# Two Helices on the Surface of UPF0102 Protein COT17_04970

## The surface under the binder

The target is UPF0102 protein COT17_04970, from unclassified Elusimicrobiota. The binder covers a patch built from one edge strand, Glu108 to Ile110, the loop after it, Lys111 to Tyr115, and the chain's tail, ending at Tyr120 and Val121. Phe62 lies at one side and Arg92 close by. The patch mixes greasy and aromatic side chains with charges of both signs: Glu108 and Asp112 are negative, Lys111 and Arg92 positive.

The binder is an 86-residue minibinder that meets this patch with helix 1 and helix 2. All structures and effects here are computed, not measured: they are what a structure prediction model expects, and real binding may differ.

Target sequence: MRSIGGEYEEKASKYLEGLGYGIVERNFTIRGGEVDIVAREGGDTVFIEVKARRNASFGGPFEAVTPAKRRRIVKTALFYLKKNGIKIENIRFDVLGITEAGGKTEFELIKDAFYAEGYYV

Starting binder, the first working design: EPTLAEVSARRAQRFLEAFEENVAARGASPGSPGFEKLRRFYTEQALAHAEHILEDGRRHPERLSPEERVEVRRQAEEVVEKLAAR

Computed backbone of the complex, before any changes:
């Protein structure tokens, strides 16, 4: 059975591509962390967290990604940078909110939603 | 490798750019709830980012001179002023 996350990540990918993002990888996972989508946009490698709900409204991407979740995403991103020879100053973290209610899908993207605290990038 | 002051300057510019890009993507009008949420969000991010750099500079004074601390504060204030004027 396909997870609900996989369905939303497909919708997120199509939405982001429509905004000019080049999707590089989905569900990049290491021990201790994961990133939902890795993409290219504006000269940056972008790590996107997808926050999704099927029904009732949620707080959208302004709802904080917990400190623990941010640390796991940053850890995963740093591993990705090392694996692919990407400079830390060329990365960005975005949050994409998806709400599905009444057969309608709404997207809310925040670019540069948080940064790698120990690196201030 | 960039200095803390250089990272601060680059990030300050990126907060302003991100605000404008997010406003444009949503078609958010000044005064609308969505526009005001974005203004508040990036204002808070700019202030928090500057404070994190300043705290790191207190722990590692060799990485951030007194003159650079003043500049980091000025950069954050400029972002706040520019966002407020939007």
């Amino acid at each position: 059975m396909r997870s609900i996350g996989g369905e939303y990540e497909e919708k997120a990918s199509k939405y982001l591509e429509g905004l000019g993002y080049g999707i590089v990888e989905r569900n990049f996972t290491i021990r201790g962390g994961e990133v939902d989508i890795v993409a290219r946009e504006g000269g940056d490698t972008v790590f996107i967290e997808v926050k999704a709900r099927r029904n009732a409204s949620f707080g959208g991407p302004f709802e904080a990604v917990t400190p623990a979740k941010r640390r796991r995403i940053v850890k995963t991103a740093l591993f990705y940078l090392k694996k692919n020879g990407i400079k830390i100053e060329n990365i960005r973290f975005d949050v994409l909110g998806i709400t599905e209610a009444g057969g309608k899908t709404e997207f809310e993207l925040i670019k540069d939603a948080f940064y790698a605290e120990g690196y201030y990038v | 490798e960039p200095t803390l002051a250089e990272v601060s300057a680059r990030r300050a510019q990126r907060f302003l750019e991100a605000f404008e890009e997010n406003v444009a993507a949503r078609g958010a009008s000044p005064g609308s709830p969505g526009f005001e949420k974005l203004r508040r969000f990036y204002t808070e991010q700019a202030l928090a980012h500057a404070e994190h750099i300043l705290e790191d500079g207190r722990r590692h004074p060799e990485r951030l001179s007194p003159e650079e601390r003043v500049e980091v504060r000025r950069q954050a204030e400029e972002v706040v002023e520019k966002l407020a004027a939007r």

Each step asks what a substitution does to the working design, which changes only when a step improves on it.

## Asp112, Glu108 and the tail

Problem. Binder Arg11, in helix 1, forms a salt bridge with target Asp112 and hydrogen-bonds to the backbone of Val121. Ile53, in helix 2, packs on Tyr120. What follows from arginine 11 to glutamate with isoleucine 53 to phenylalanine?

Solution. Predicted binding is about unchanged, and the working design stays. The binder shifts. Glu11 now packs on Tyr115 with its like charge near Glu117, while Phe53 packs on Gly118. Binder Arg10 gains a salt bridge with Glu117, which may offset the lost one.

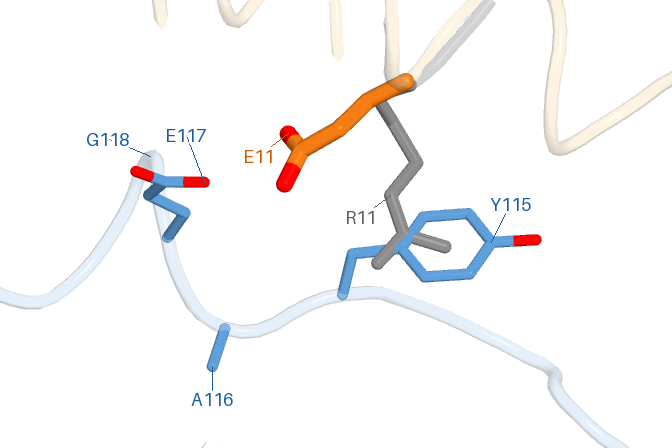
Arginine 11 to glutamate, old side chain gray, new one orange, and target Tyr115, Ala116, Glu117 and Gly118 blue, with the old binder laid onto the new pose. Dashes in these pictures mark polar contacts in a single prediction; a bond that most other predictions lack is treated as absent in the text.

Problem. Ala18 packs on target Asp112. Further along helix 1, Arg26 forms a salt bridge with Glu108 and hydrogen-bonds to the backbone of Leu109. Consider alanine 18 to glutamate and arginine 26 to glutamine.

Solution. The pair is predicted to bind much more weakly and is dropped. The model finds no reliable placement, so there are no new contacts to read. Glutamine has no charge to pair with Glu108, and Glu18 would sit near negative Asp112; either could contribute.

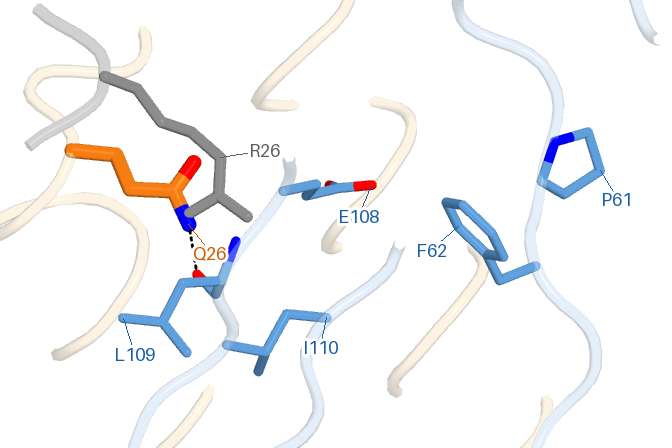
Arginine 26 to glutamine, with target Pro61, Phe62, Glu108, Leu109 and Ile110.

Problem. Return to Arg11 and its salt bridge with Asp112, and add His49 of helix 2, which packs on target Tyr115 and Tyr120 and hydrogen-bonds to the backbone of Tyr120. Does arginine 11 to tryptophan, together with histidine 49 to tyrosine, help?

Solution. It is expected to hurt, and the working design is kept. The binder moves: Trp11 packs on Glu117, and Tyr49 packs on Arg70 and hydrogen-bonds to the backbone of Glu117. Uncharged tryptophan cannot replace the salt bridge with Asp112, a plausible part of the loss.

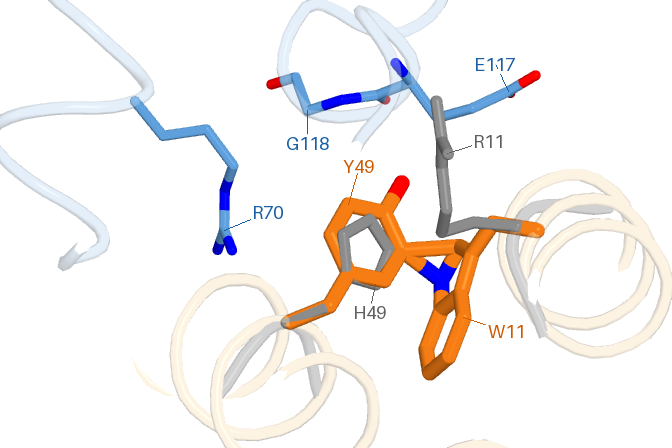
Histidine 49 to tyrosine and arginine 11 to tryptophan, with target Arg70, Glu117 and Gly118, the old binder laid onto the new pose.

Problem. Binder Arg14 forms a salt bridge with target Asp112, though it also lies near the like charge of Arg92. His52 hydrogen-bonds to Tyr115, packs on Glu117 and Tyr120, and makes a hydrogen bond to Tyr120 through its own backbone. Try arginine 14 to alanine with histidine 52 to tyrosine.

Solution. Predicted affinity decreases sharply, so neither substitution is carried forward. Again no dependable pose emerges. Alanine cannot form Arg14's salt bridge, but the share owed to His52 is unknown.

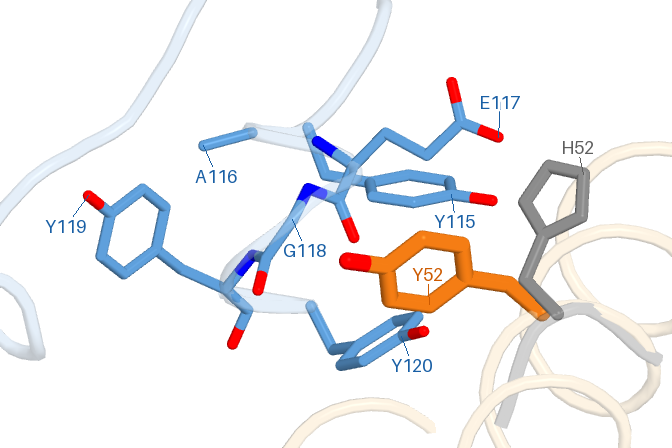
Histidine 52 to tyrosine, with target Tyr115 to Tyr120, the variant laid onto the earlier design's pose.

## The middle of helix 1 and the Phe62 side

Problem. Ala18 packs on target Asp112, and Leu38, in helix 2, packs on Phe62. What do two large rings do here, through alanine 18 to tryptophan and leucine 38 to tryptophan?

Solution. The pair is predicted to be harmful, and the working design stands. Trp18 packs on Arg92, Lys111 and Asp112, and Trp38 on Phe62 and Ile110. Yet the pose shifts, and Arg14 loses its salt bridge with Asp112. The added bulk may be too much for the original fit.

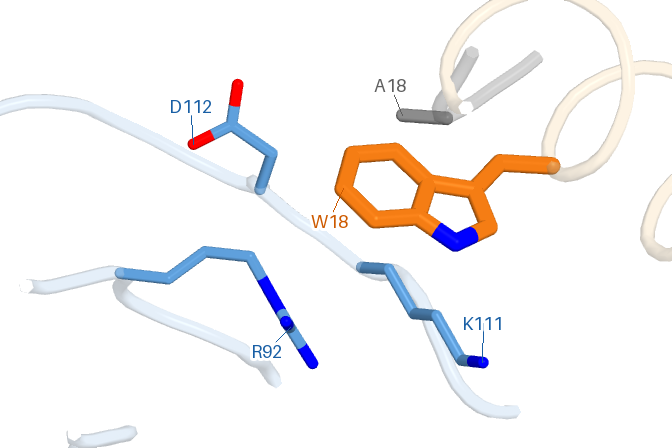
Alanine 18 to tryptophan, with target Arg92, Lys111 and Asp112.

Problem. Now Arg14 is changed alone, arginine 14 to glutamine. The salt bridge with target Asp112 is at stake, as is the nearby like charge of Arg92.

Solution. Predicted binding is reduced, and arginine remains. Gln14 packs on Tyr115 and hydrogen-bonds to it through its backbone, in a shifted pose. Glutamine is polar but uncharged, so the lost attraction to Asp112 probably outweighs any relief from Arg92.

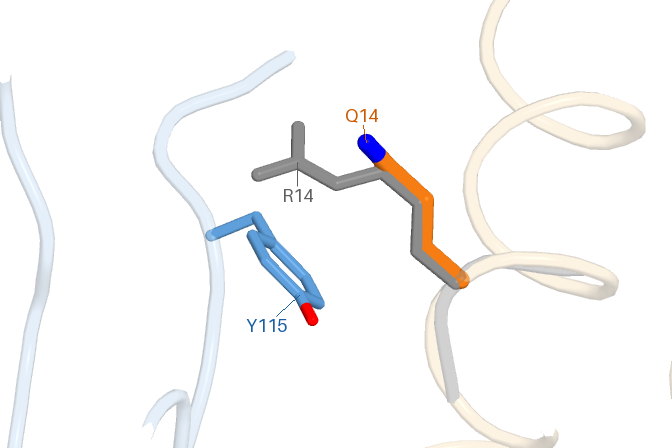
Arginine 14 to glutamine, with target Tyr115, the old binder laid onto the new pose.

## The start of helix 1, and Phe62 again

Problem. Leu4 packs on target Tyr120, while Arg59, in helix 2, has no steady contact with the target. How do leucine 4 to aspartate and arginine 59 to alanine fare?

Solution. The two are expected to be roughly harmless together, but they bring no gain and are not kept. Asp4 still packs on Tyr120, and Ala59 touches nothing steadily. His52 loses its hydrogen bond to Tyr115, while Arg63 packs on Tyr120; such changes may balance.

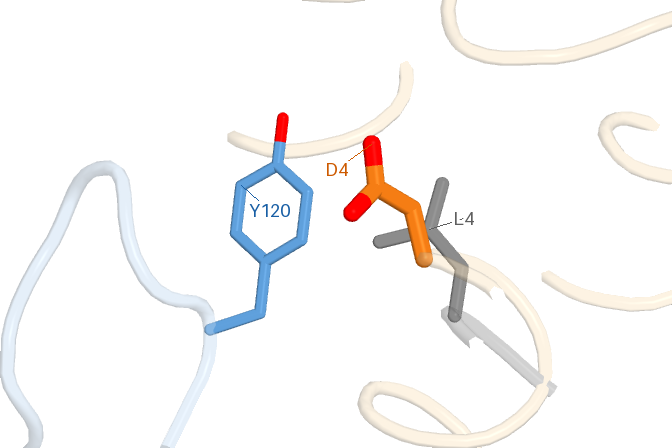
Leucine 4 to aspartate, with target Tyr120.

Problem. Arg11 holds its salt bridge with target Asp112 and its hydrogen bond to the backbone of Val121; Leu38 packs on Phe62. Test arginine 11 to lysine with leucine 38 to phenylalanine.

Solution. The model favors this pair: predicted affinity increases, and both substitutions enter the working design. Lys11 keeps the salt bridge and packs on Val121. Phe38 packs on Phe58, Phe62 and Glu108. Keeping the positive charge while adding an aromatic ring beside Phe62 may explain the gain, though the two are not separated.

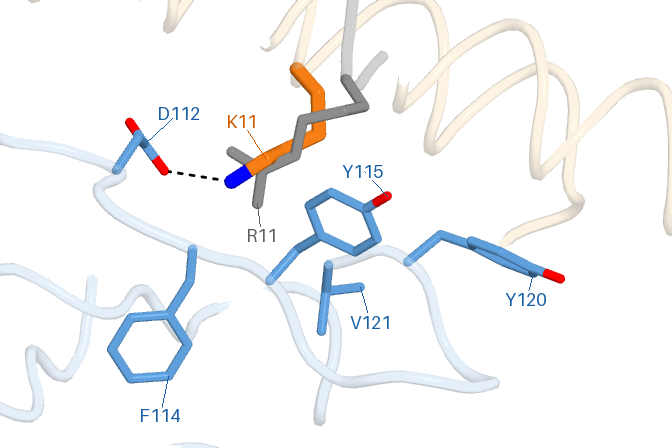
Arginine 11 to lysine, with target Asp112, Phe114, Tyr115, Tyr120 and Val121.

## Tyr120, Asp112 and the Glu108 strand

Problem. Asp56, in helix 2, hydrogen-bonds to target Tyr120 and packs on it. What if aspartate 56 becomes methionine, with nothing else altered?

Solution. This variant is predicted to bind more weakly, so Asp56 stays. Met56 still packs on Tyr120 but has lost the hydrogen bond. A greasy side chain is probably a poor substitute for a charged one that can bond to the tyrosine.

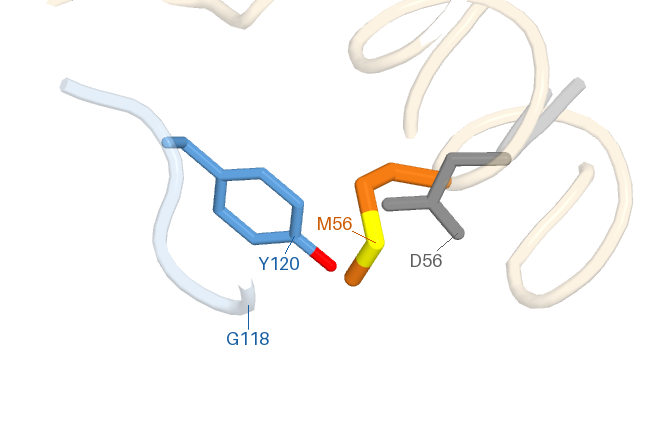
Aspartate 56 to methionine, with target Gly118 and Tyr120.

Problem. Asn22, in helix 1, lightly touches target Leu109, Ile110 and Lys111. Asp56 makes its hydrogen bond to Tyr120. Consider asparagine 22 to aspartate and aspartate 56 to glutamate.

Solution. A large drop in binding is predicted, and the working design does not change. The model cannot place the variant with confidence. With two substitutions and no contacts to compare, the cause stays open.

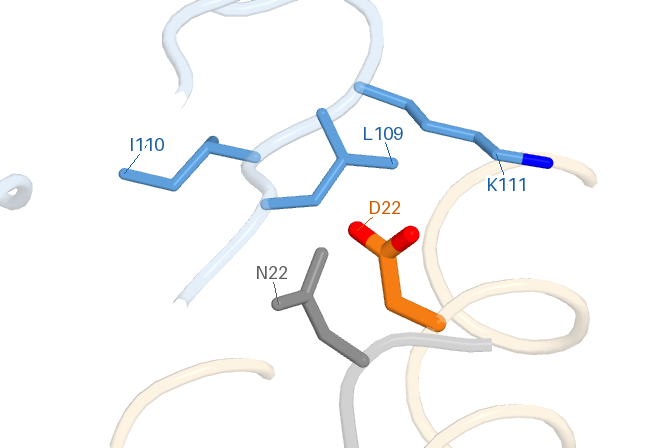
Asparagine 22 to aspartate, with target Leu109, Ile110 and Lys111.

Problem. Lys11 forms a salt bridge with target Asp112 and packs on Val121. Arg14 now has salt bridges with both Asp44 and Asp112, and packs on Arg92 and Asp112. Change lysine 11 to arginine and arginine 14 to threonine.

Solution. Together they are expected to hurt badly, and both are rejected. Arg11 retains the salt bridge with Asp112 and packs on Asp112, Tyr115 and Val121. Thr14 only packs on Asp112. Threonine has no charge for Asp44 or Asp112, a likely weakness, though the pair does not isolate it.

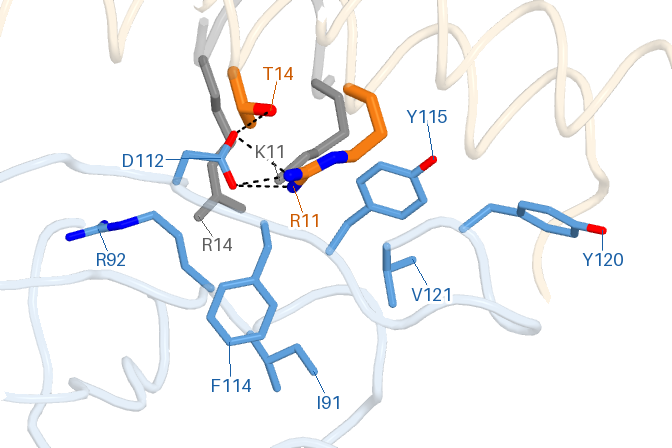
Lysine 11 to arginine and arginine 14 to threonine, with target Ile91, Arg92, Asp112, Phe114, Tyr115, Tyr120 and Val121.

Problem. What does asparagine 22 to aspartate do by itself, given Asn22's light touch on target Leu109, Ile110 and Lys111?

Solution. On its own it is predicted to be very harmful, and asparagine is retained. This substitution therefore suffices for a large loss. The contacts do not explain it: no confident pose is available, and a negative charge near Lys111 might even have been expected to help.

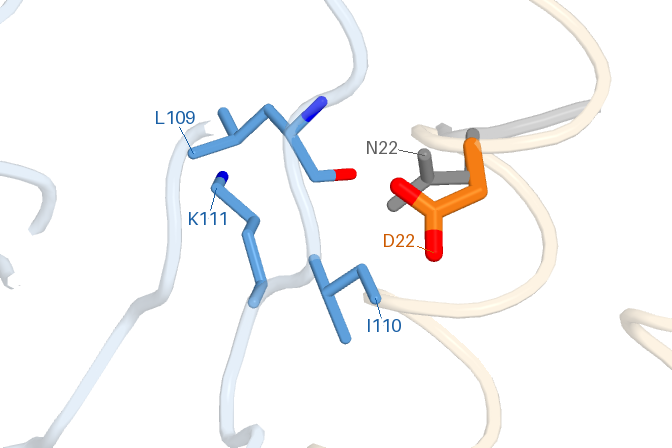
Asparagine 22 to aspartate, with target Leu109, Ile110 and Lys111, the variant laid onto the earlier design's pose.

## Around Asp112, Phe62 and Lys111

Problem. Phe15, in helix 1, only grazes target Asp112. Does phenylalanine 15 to tyrosine, a single substitution, matter?

Solution. Yes: binding is predicted to be tighter, and Tyr15 joins the working design. It packs on Asp112 more firmly. The ring is kept and a polar hydroxyl added, which may suit a charged neighbor better, although no hydrogen bond is seen.

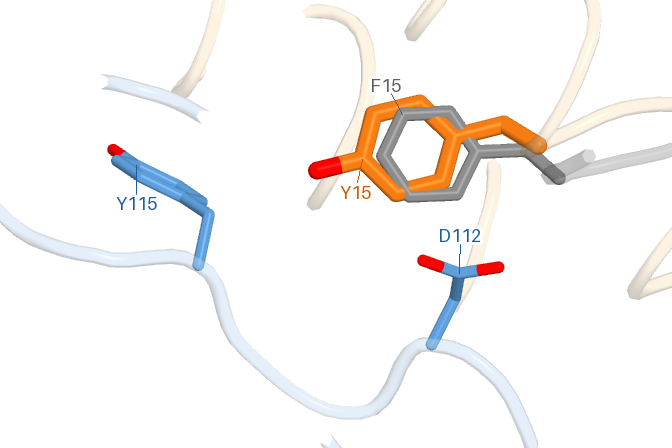
Phenylalanine 15 to tyrosine, with target Asp112 and Tyr115.

Problem. Lys37 packs on target Phe62, and Asp56 hydrogen-bonds to Tyr120. Both become glutamine: lysine 37 to glutamine and aspartate 56 to glutamine.

Solution. Predicted affinity falls steeply, and the working design is unchanged. Gln37 still packs on Phe62, but Gln56 has only a faint contact with Gly118. The lost bond to Tyr120 is a reasonable suspect, without clearing position 37.

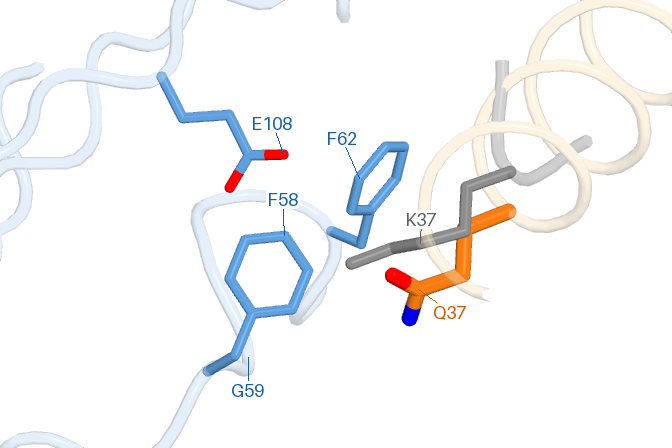
Lysine 37 to glutamine, with target Phe58, Gly59, Phe62 and Glu108.

Problem. Val7 packs on target Tyr120 and Val121, and Ala18 packs on Lys111. Try valine 7 to isoleucine with alanine 18 to glutamate.

Solution. The result is predicted to be weaker binding, and neither is adopted. Ile7 keeps both of valine's contacts. Glu18 gains a salt bridge with Lys111, but its charge also lies near Asp112, and that repulsion may cancel the benefit.

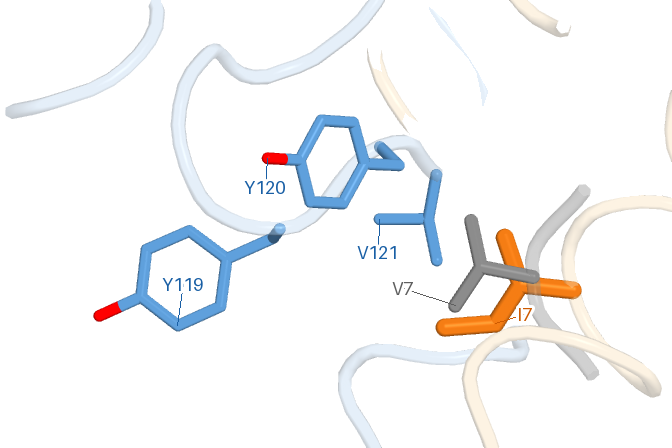
Valine 7 to isoleucine, with target Tyr119, Tyr120 and Val121.

## The two ends of helix 1

Problem. Pro2, in the loop before helix 1, packs on target Ile88 and Glu89. Ala25, near the far end of the helix, has no steady contact. Substitute proline 2 to arginine and alanine 25 to isoleucine.

Solution. Predicted binding is improved by a wide margin, and both enter the working design. Arg2 makes no steady contact, whereas Ile25 packs on Leu19. Asn22 gains hydrogen bonds to the backbone of Leu109 and Lys111. The larger greasy side chain against Leu19 may help, but the pair was not split.

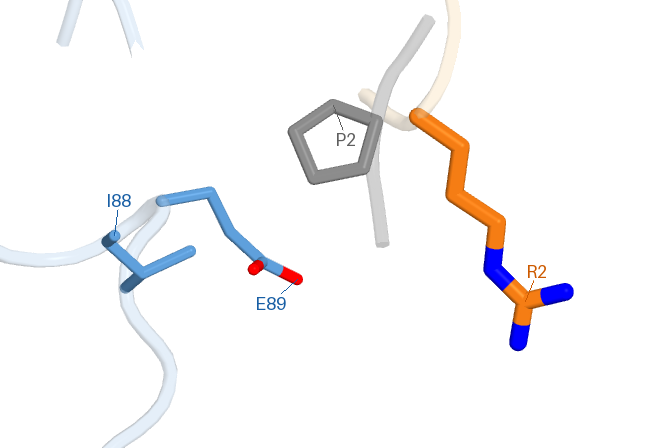
Proline 2 to arginine, with target Ile88 and Glu89.

Problem. Lys11 has its salt bridge with target Asp112, and Ala18 packs on Lys111. What happens on lysine 11 to proline plus alanine 18 to isoleucine?

Solution. Binding is predicted to be far weaker, and the working design holds. No trustworthy pose results. Proline tends to break helices and has no charge for Asp112, so it is a likely contributor; isoleucine's part is unresolved.

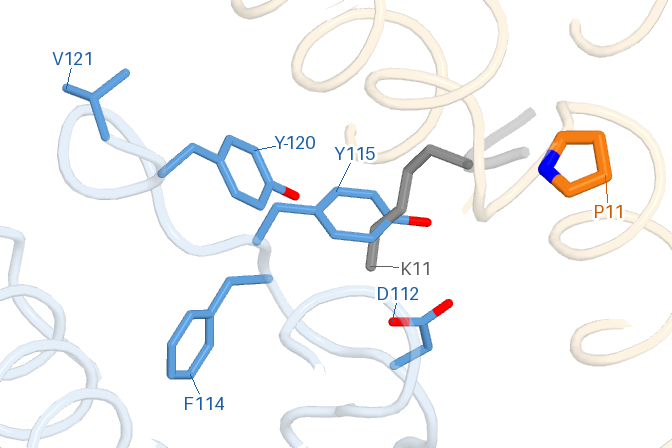
Lysine 11 to proline, with target Asp112, Phe114, Tyr115, Tyr120 and Val121.

## Polar contacts of both helices

Problem. Lys11 is again varied, lysine 11 to leucine, now with tyrosine 42 to phenylalanine. Tyr42, in helix 2, hydrogen-bonds to the backbone of target Lys111.

Solution. The combination is expected to be severely harmful, and it is set aside. Leu11 packs on Tyr115, Phe42 on Ile110, and the pose shifts. Each substitution removes a polar group, costing the salt bridge with Asp112 and the bond to Lys111; greasy contacts probably do not compensate.

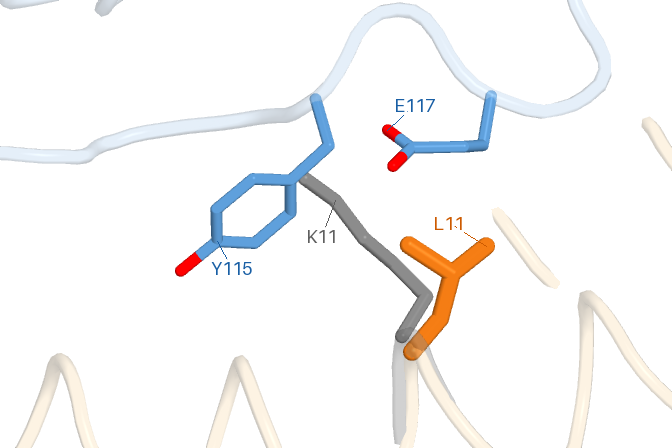
Lysine 11 to leucine, with target Tyr115 and Glu117, the old binder laid onto the new pose.

Problem. Lys37 packs on target Phe62. His49 packs on Tyr115 and Tyr120 and hydrogen-bonds to the backbone of Tyr120. Both are trimmed: lysine 37 to alanine and histidine 49 to serine.

Solution. A heavy loss of affinity is predicted, and the working design is left as it was. Neither Ala37 nor Ser49 has a steady contact, and the pose shifts. Arg2 picks up new bonds, including a salt bridge with Asp44. The smaller side chains probably leave too little to hold Phe62 and the tail.

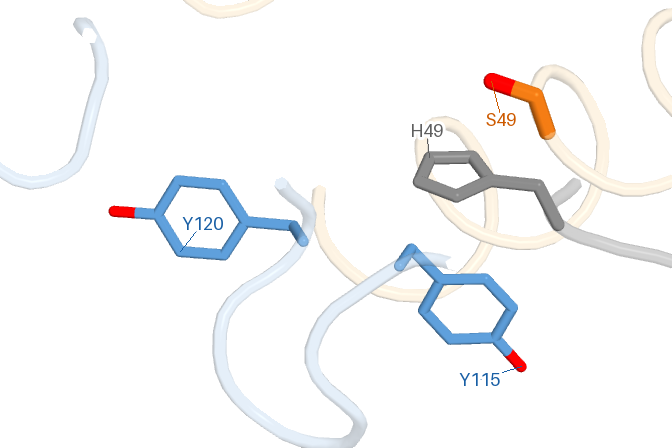
Histidine 49 to serine, with target Tyr115 and Tyr120.

## The final design

The best design carries arginine 2, lysine 11, tyrosine 15, isoleucine 25 and phenylalanine 38. It is predicted to bind far more tightly than the starting binder.

Final binder: ERTLAEVSARKAQRYLEAFEENVAIRGASPGSPGFEKFRRFYTEQALAHAEHILEDGRRHPERLSPEERVEVRRQAEEVVEKLAAR

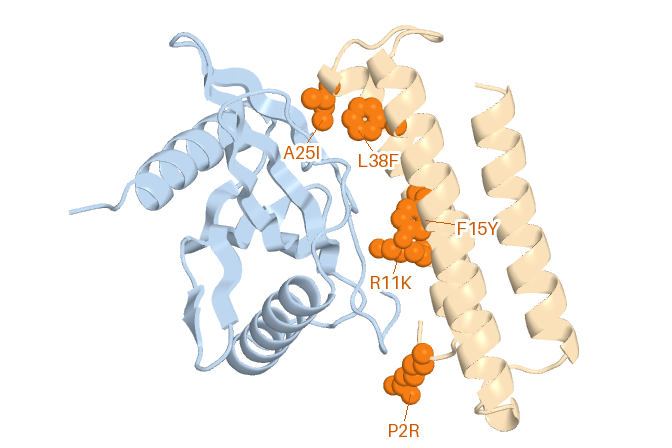
The whole final complex, target pale blue and binder pale orange, with the side chains that differ from the start as orange spheres.

## What this target wants from a binder

The predictions favor positive charge facing Asp112. At position 14, arginine is best supported: glutamine alone weakens predicted binding, and alanine and threonine fail in pairs. At position 11, lysine sits in the best design, while tryptophan, leucine and proline all appear in losing pairs. Glutamate there was roughly neutral in a shifted pose, and lysine's edge over arginine is not isolated. Arg26, facing Glu108, fits the same pattern but was tested only in a pair.

Two polar positions look demanding. Asn22 should stay, since aspartate alone is predicted to be very costly. Asp56 should keep its bond to Tyr120: methionine alone hurts, and glutamate and glutamine occur only in losing pairs.

Aromatic rings suit position 15, where tyrosine alone beats phenylalanine, and probably position 38 beside Phe62, where phenylalanine came with a gain but tryptophan with a loss. Isoleucine 25, against Leu19, came with the largest single gain, shared with arginine 2. Position 18 seems to want a small side chain, as tryptophan, glutamate and isoleucine all sat in losing pairs.

In helix 2, Lys37, Tyr42, His49 and His52 are best left alone, though each was changed only alongside another residue. Leu4 and Ile53 seem more tolerant, with the same doubt. Above all, avoid trading a charged or hydrogen-bonding side chain for a merely greasy one where it meets Asp112, Lys111 or Tyr120.